# Designing a minibinder against a DUF4178 protein

The target was a DUF4178 domain-containing protein from Actinomycetes, possibly a single domain of it.

Target sequence: MPAEEPLTRASFRKLSRISTPEPMPRLPTRRWTDAEWARLRLGHKARRMKGKWQVFAEDETVYVHRSWTGHGVFEACLEEDPEGGWRIASAVVESDPERYRSRGPEFASVTLELVLSSVVLGEPAEELWARYAELLES

Starting binder sequence: DEEEDLFNLLMDYMYSPDQGATIEELADIIRKIGLGPEGLYELMMKVFKENGYDDQKEIDELWEQLKKLLEAAKANQ

Here is the predicted structure of the unmutated complex.
Amino acid sequence: MPAEEPLTRASFRKLSRISTPEPMPRLPTRRWTDAEWARLRLGHKARRMKGKWQVFAEDETVYVHRSWTGHGVFEACLEEDPEGGWRIASAVVESDPERYRSRGPEFASVTLELVLSSVVLGEPAEELWARYAELLES
Amino acid sequence: DEEEDLFNLLMDYMYSPDQGATIEELADIIRKIGLGPEGLYELMMKVFKENGYDDQKEIDELWEQLKKLLEAAKANQ
């Protein structure tokens, strides 16, 4: 059922690429099913001012941008897992503090996984949100 | 650039506490821009429209919060 077309870079008014990409030393370890990956590839467009993230994919790379400024924050490359499904094989995060203020490697990893799980897939992601809150307060 | 910096810092301050933006940082950039209240409001409207946000109620609510925050910051100088 072809209900939705994937979002692309052109689907968004104002995007800019990560200016100072830094490899993420910690990556989400989740294995995404084929169905989950198919949904992730459709992307996400923030509908309200308070929605923080805009997401699209090109090939096997997911691009995560701040909705307000269009600044790129994460780029995550996925690859097929030999046992089925997909894994994040590598990712970069913006390191220019004028664009995105980092709170360390674990926070970046949790944030990236939260965006994909909660924002794009719509999952409750209760354990990830709890971890996010713990890291935010420290 | 200053317009983009203002927008990003304002939205981070209001909606993205993980970014650690402070009212002092916000006040500093507003002072650097050098616009009075009416000019600053017009700048916000322009920047929001450029980013695809045209809900006037949301913008006005944010503006009222910004005015209150800037008054408080000035009183503490």

All structures and binding effects described here came from computation rather than experiment.

## Near the target's R101 and R48

The E25R variant of the binder was predicted to engage the target far less strongly than the template, the best design so far. E25, in helix 2, had formed a salt bridge with the target's R101, and the variant had no reliable binding pose. Replacing an attraction with two facing positive charges was the likely cause.

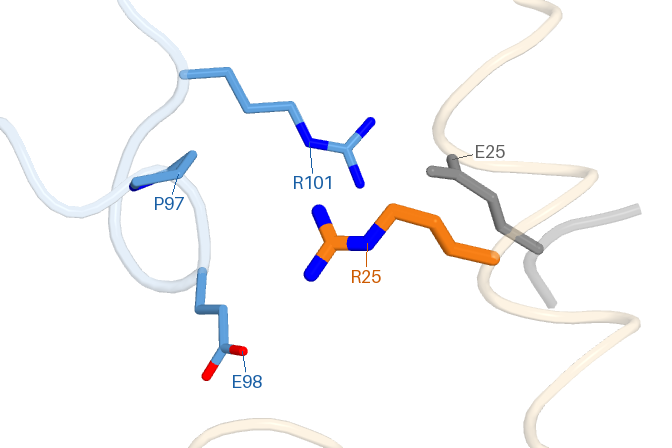
E25R near the target's P97, E98 and R101, with the old side chain gray, the new one orange and target residues blue. Only one of the repeated predictions is pictured each time, with dashes for its possible hydrogen bonds; the description keeps to bonds found in a majority of the models.

With E58R, predicted binding fell far below the template's. E58, in helix 4, had paired with the target's R48 and packed against its M49. No dependable complex emerged, probably because arginine brought a positive charge to an already basic loop.

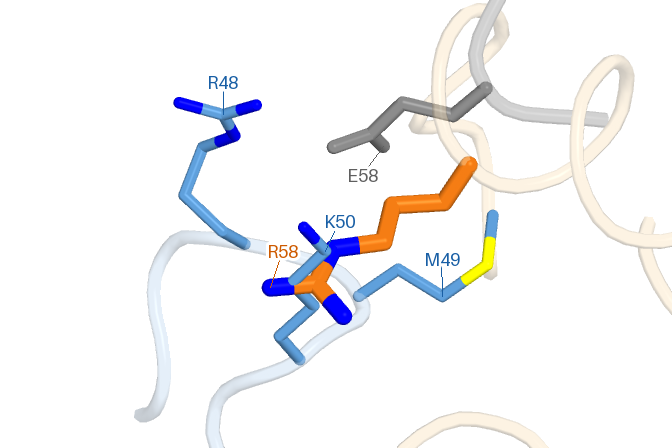
E58R beside the target's R48, M49 and K50.

What G20D produced was much weaker predicted binding. G20, in the loop after helix 1, had made a backbone hydrogen bond to the target's R101. An acid might seem suited to that neighbor, but the variant could not be placed with confidence. Glycine may have allowed a backbone shape or close approach that aspartate could not.

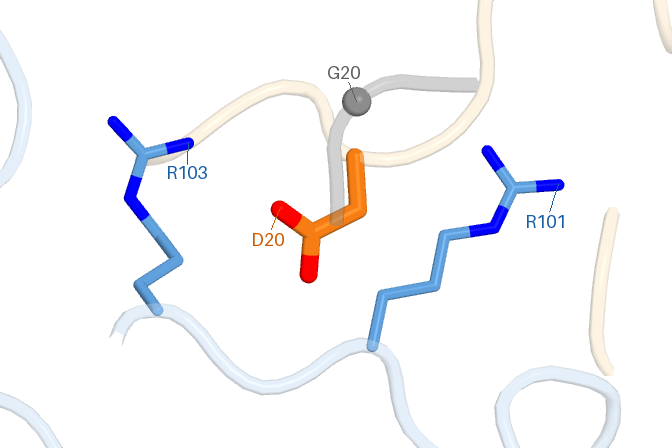
G20D beside the target's R101 and R103.

## The target's W68 patch and the loop after helix 1

Were the binder to take on Y53T, the predicted result would be improved binding. The loop residue Y53 had packed on the target's M49 and W68 and hydrogen-bonded to its S67, whereas threonine only grazed M49. Elsewhere, binder F7 gained packing on target M49, and binder N8 and S16 gained hydrogen bonds to target W68 and R66, respectively. Binder E50 lost its backbone hydrogen bond to target R13, and binder E58 its salt bridge to target R48. The smaller residue may have let helix 1 settle better. Y53T entered the template.

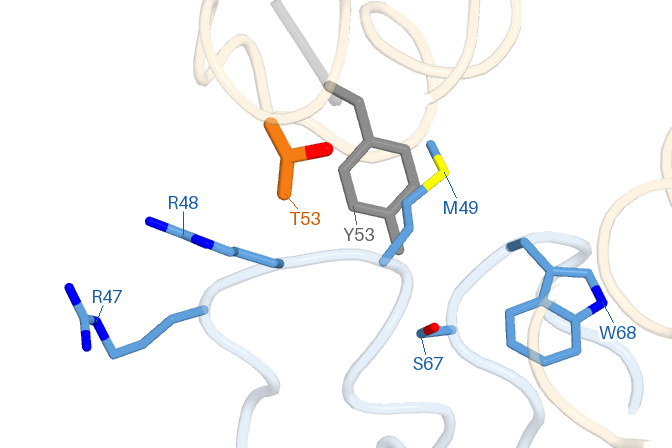
Y53T with the target's R48, M49, S67 and W68.

The M11R variant was predicted to bind far less strongly than this new template. M11, in helix 1, had rested on the target's M49 and W68, and arginine left no credible pose. A charged group was presumably costly to bury against those nonpolar side chains.

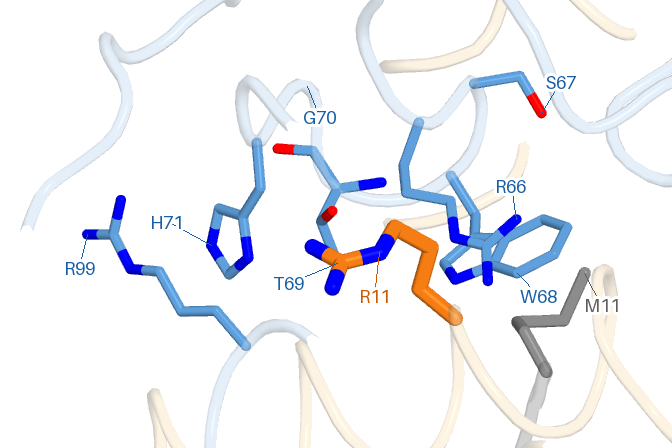
M11R near the target's R66, W68 and T69.

With Q19S, predicted binding rose above the template's. The loop glutamine had packed on the target's Y100 and R101 and made hydrogen bonds with R101. Serine kept only the bond from its backbone, and the binder shifted. Binder D5 left an unfavorable position near the target's E98 and paired with its K14, while binder N8 and D12 gained packing on target W68 and R66, respectively. Binder E4 lost a hydrogen bond to target H71, and binder F7 its packing on target M49. The benefit seemed to come from repositioning, and Q19S was carried forward.

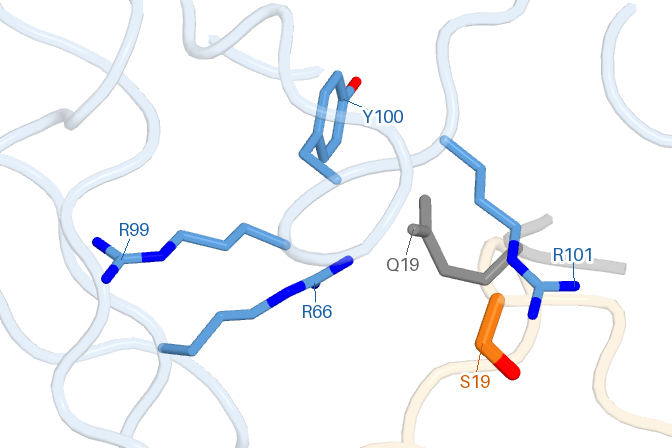
Q19S beside the target's R66, Y100 and R101.

## Along helix 1

N8V produced weaker predicted binding than the template, now carrying Y53T and Q19S. Valine packed on the target's W68 as asparagine had, and binder G20 even gained a backbone hydrogen bond to target R101. The contacts did not explain the decline.

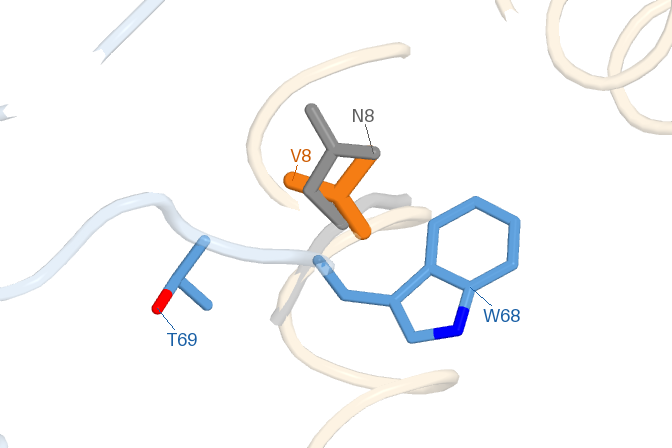
N8V beside the target's W68 and T69.

Were the binder to take on N8P+M11A+S16N+Y41R, a large loss of binding would be expected. N8 and M11 had both packed on the target's W68, the loop residue S16 had lightly touched its K52 and R66, and Y41 in helix 3 had made no lasting contact. The variant found no convincing pose. Proline could have distorted the helix and alanine thinned the packing, but this variant could not separate the causes.

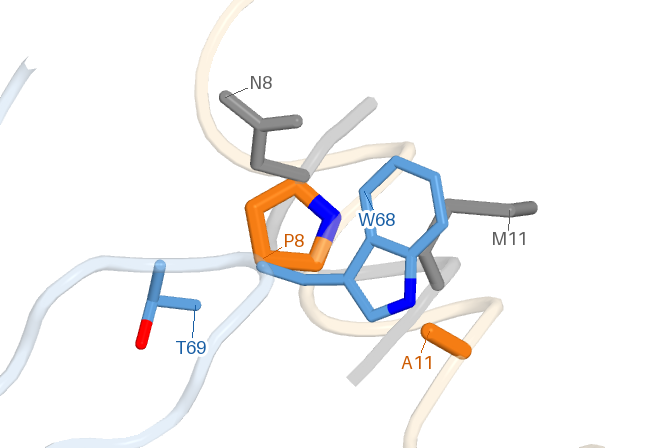
N8P and M11A beside the target's W68 and T69.

The L9R variant was predicted to engage the target less strongly than the template did. Leucine and arginine both merely brushed the target's T69, so direct contacts offered no explanation. Extra positive charge may have been unwelcome near such a basic surface.

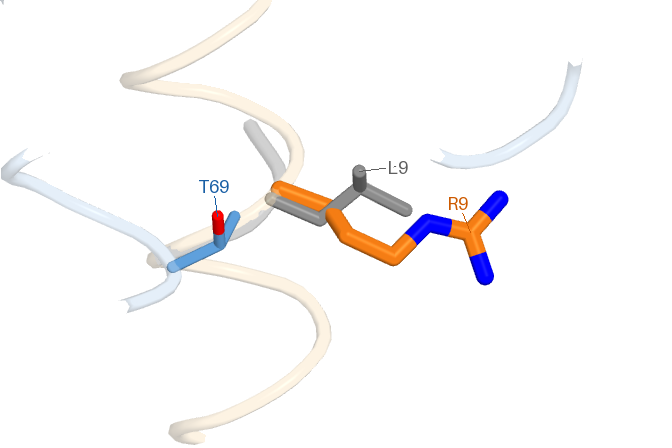
L9R beside the target's T69.

With D12N, predicted binding dropped sharply. D12 had packed on the target's R66 and T69 and formed a salt bridge with R66. Asparagine is nearly the same size but neutral, so the lack of a reliable pose suggested that the charge itself mattered.

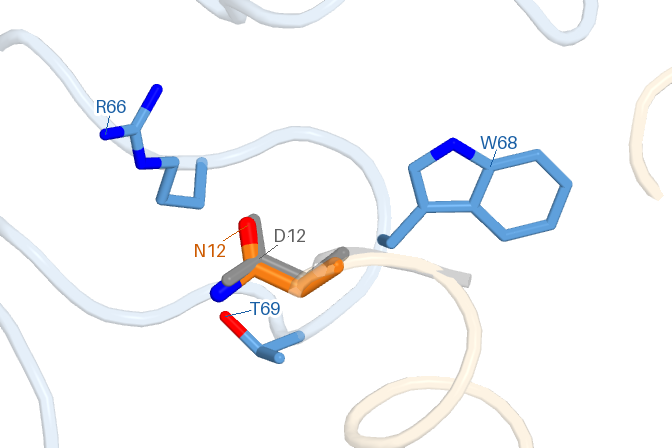
D12N with the target's R66, W68 and T69.

What S16N produced on its own was much weaker predicted binding, again without a trustworthy complex. Serine had made only slight contact with the target's K52 and R66, but the space may have been too tight for a larger residue. This change alone could have accounted for the loss in the earlier combination containing it.

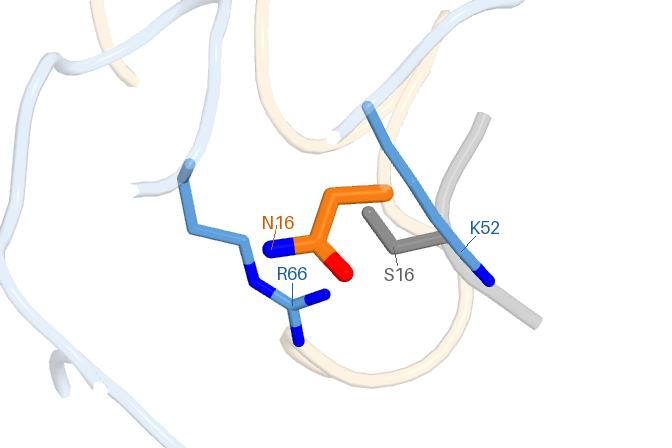
S16N beside the target's K52 and R66.

Were the binder to take on N8E alone, the predicted result would be a large loss of binding. Asparagine had packed on the target's W68, and the glutamate variant could not be positioned reliably. The contacts did not reveal why this template rejected it.

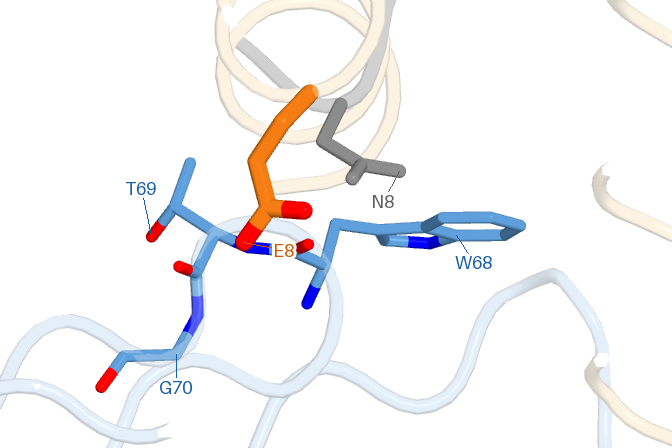
N8E beside the target's W68, T69 and G70.

The Y15P variant was predicted to bind less strongly than the template. Tyrosine had packed on the target's M49 and K50, whereas proline made no stable contact and the binder moved. Binder D12 and D18 lost their salt bridges to target R66, and binder P17 its packing on target K52. New hydrogen bonds involving backbone atoms, from binder M11 to target K52 and binder D12 to target R66 and W68, apparently did not compensate.

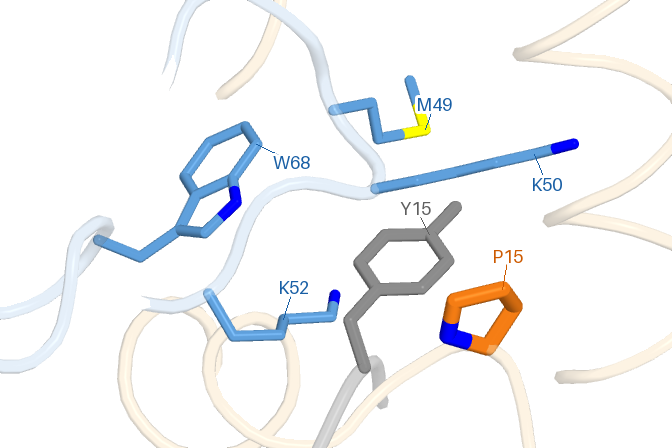
Y15P with the target's M49, K50, K52 and W68.

## Helices 3 and 4 and their neighbors

With E58L, predicted binding fell far below the template's, and no dependable pose remained. In this template E58 only packed on the target's M49, which leucine might also have done. As with E58R, the result suggested that negative charge near the target's R48 and K50 was valuable, even without a steady salt bridge.

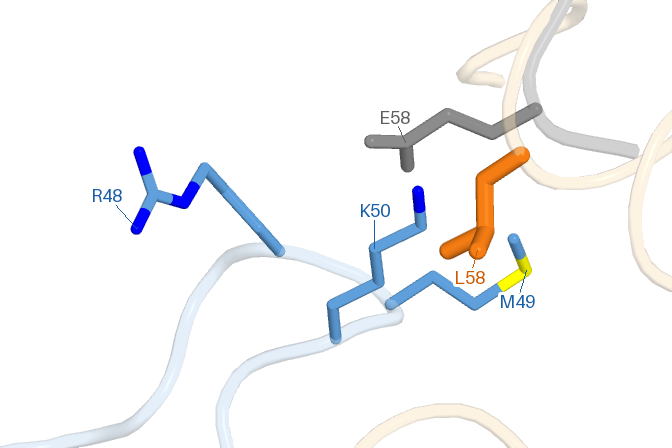
E58L beside the target's R48, M49 and K50.

E4F+D5N+Y15F+E50K produced much weaker predicted binding. Position 4 stayed out of regular contact, and F15 preserved the packing on the target's M49 and K50. However, N5 lost the salt bridge to target K14, and E50K in helix 3 turned a salt bridge with target R13 into a meeting of like charges. These two changes were plausible causes, although neither was tested alone.

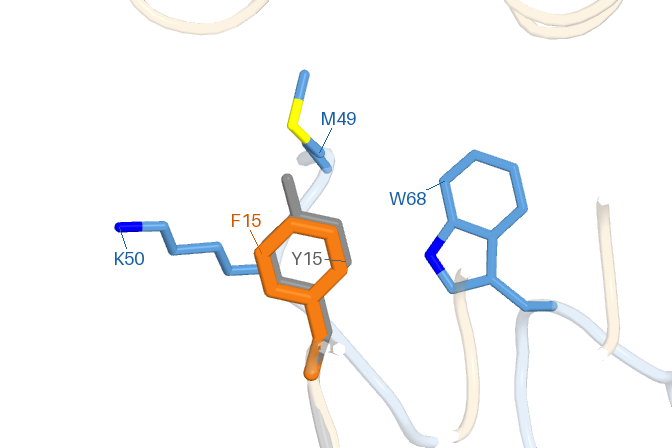
Y15F with the target's M49, K50 and W68.

Were the binder to take on E4N+Y13L+N51H+E58S, a large loss of binding would be expected. E4 had made no persistent contact, Y13 had grazed the target's E98 and R101, N51 had grazed its R13 and W68, and E58 had packed on its M49. No reliable complex was found. Removal of the acid at 58 fitted the earlier losses there, but the other changes could have contributed.

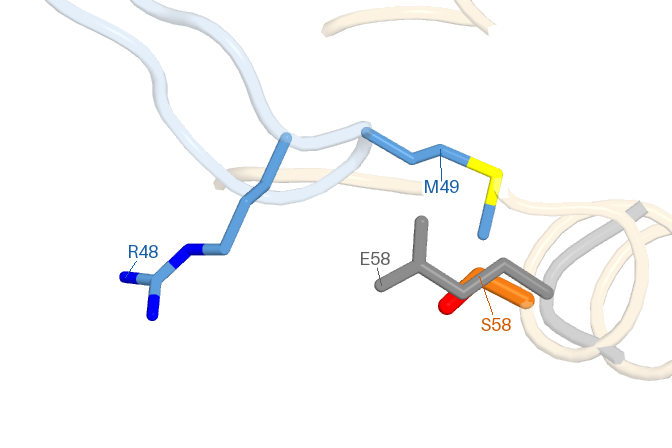
E58S beside the target's R48 and M49.

## Around the target's M49, R66 and W68

The N8E+M11L+D18E+T53W variant was predicted to engage the target far more strongly than the template did. E8 formed salt bridges with the target's R13 and K14 and packed on its W68 and T69. L11 preserved the packing on target W68. In the loop, E18 kept aspartate's salt bridge to target R66, backbone hydrogen bond to R103 and packing on F107, and its longer side chain added a salt bridge to K52 and a hydrogen bond to Y132. Where T53 had made no steady contact, W53 lay against the target's R48, M49 and W68.

Elsewhere, binder D12 gained packing on target W68, binder Y13 hydrogen-bonded to target R101, and binder P17 moved from target K52 to L136, while binder F48 lost contact with target W68. No single change could be credited, and the earlier N8E result indicated that glutamate at 8 depended on its companions. All four changes entered the template.

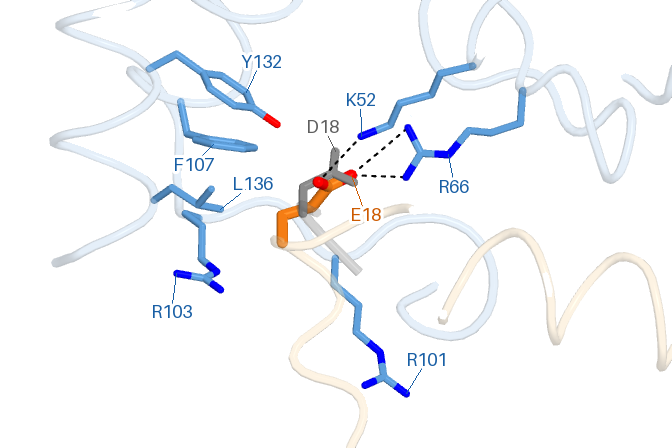
D18E with the target's K52, R66, R103, F107 and Y132.

With W53L, predicted binding fell far below the new template's, leaving no credible pose. Leucine probably could not span the target's R48, M49 and W68 as the broad indole ring had. Size alone was not the rule, however, since threonine had outperformed tyrosine here in the starting design.

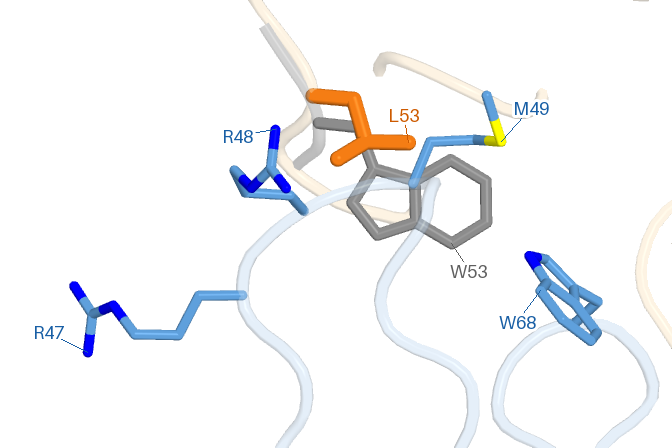
W53L with the target's R47, R48, M49 and W68.

## What the target wants from a binder

The best design was the starting binder with N8E+M11L+D18E+Q19S+Y53W, and it was predicted to bind far better than the start, with a confidently modelled interface.

Final binder sequence: DEEEDLFELLLDYMYSPESGATIEELADIIRKIGLGPEGLYELMMKVFKENGWDDQKEIDELWEQLKKLLEAAKANQ

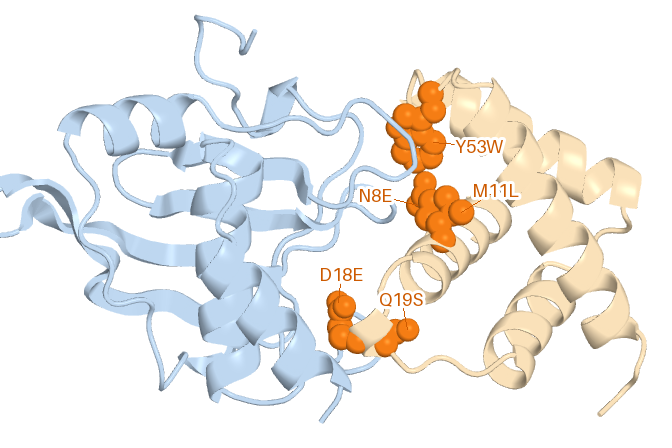
The final complex, with the target pale blue, the binder pale orange and side chains that differ from the start shown as orange spheres.

The predictions favored acidic residues facing the target's many arginines and lysines. Single changes supported binder D12 opposite target R66, binder E25 opposite target R101, and binder E58 beside target R48 and K50. Binder D5, E8, E18, E50 and E61 supplied further salt bridges, although their individual benefits were not established.

Within this charged border, the predictions favored nonpolar packing on the target's M49 and W68, with methionine or leucine at binder position 11, an aromatic ring at 15 and, in the final setting, tryptophan at 53. In the loop after helix 1 they favored small residues at S16, S19 and G20. They disfavored neutralizing or reversing the key acids, arginine at 9 or 11, proline at 15 and larger residues at 16 or 20. Preferences at 8 and 53 appeared to depend on the surrounding sequence, so these positions were best judged together with their neighbors.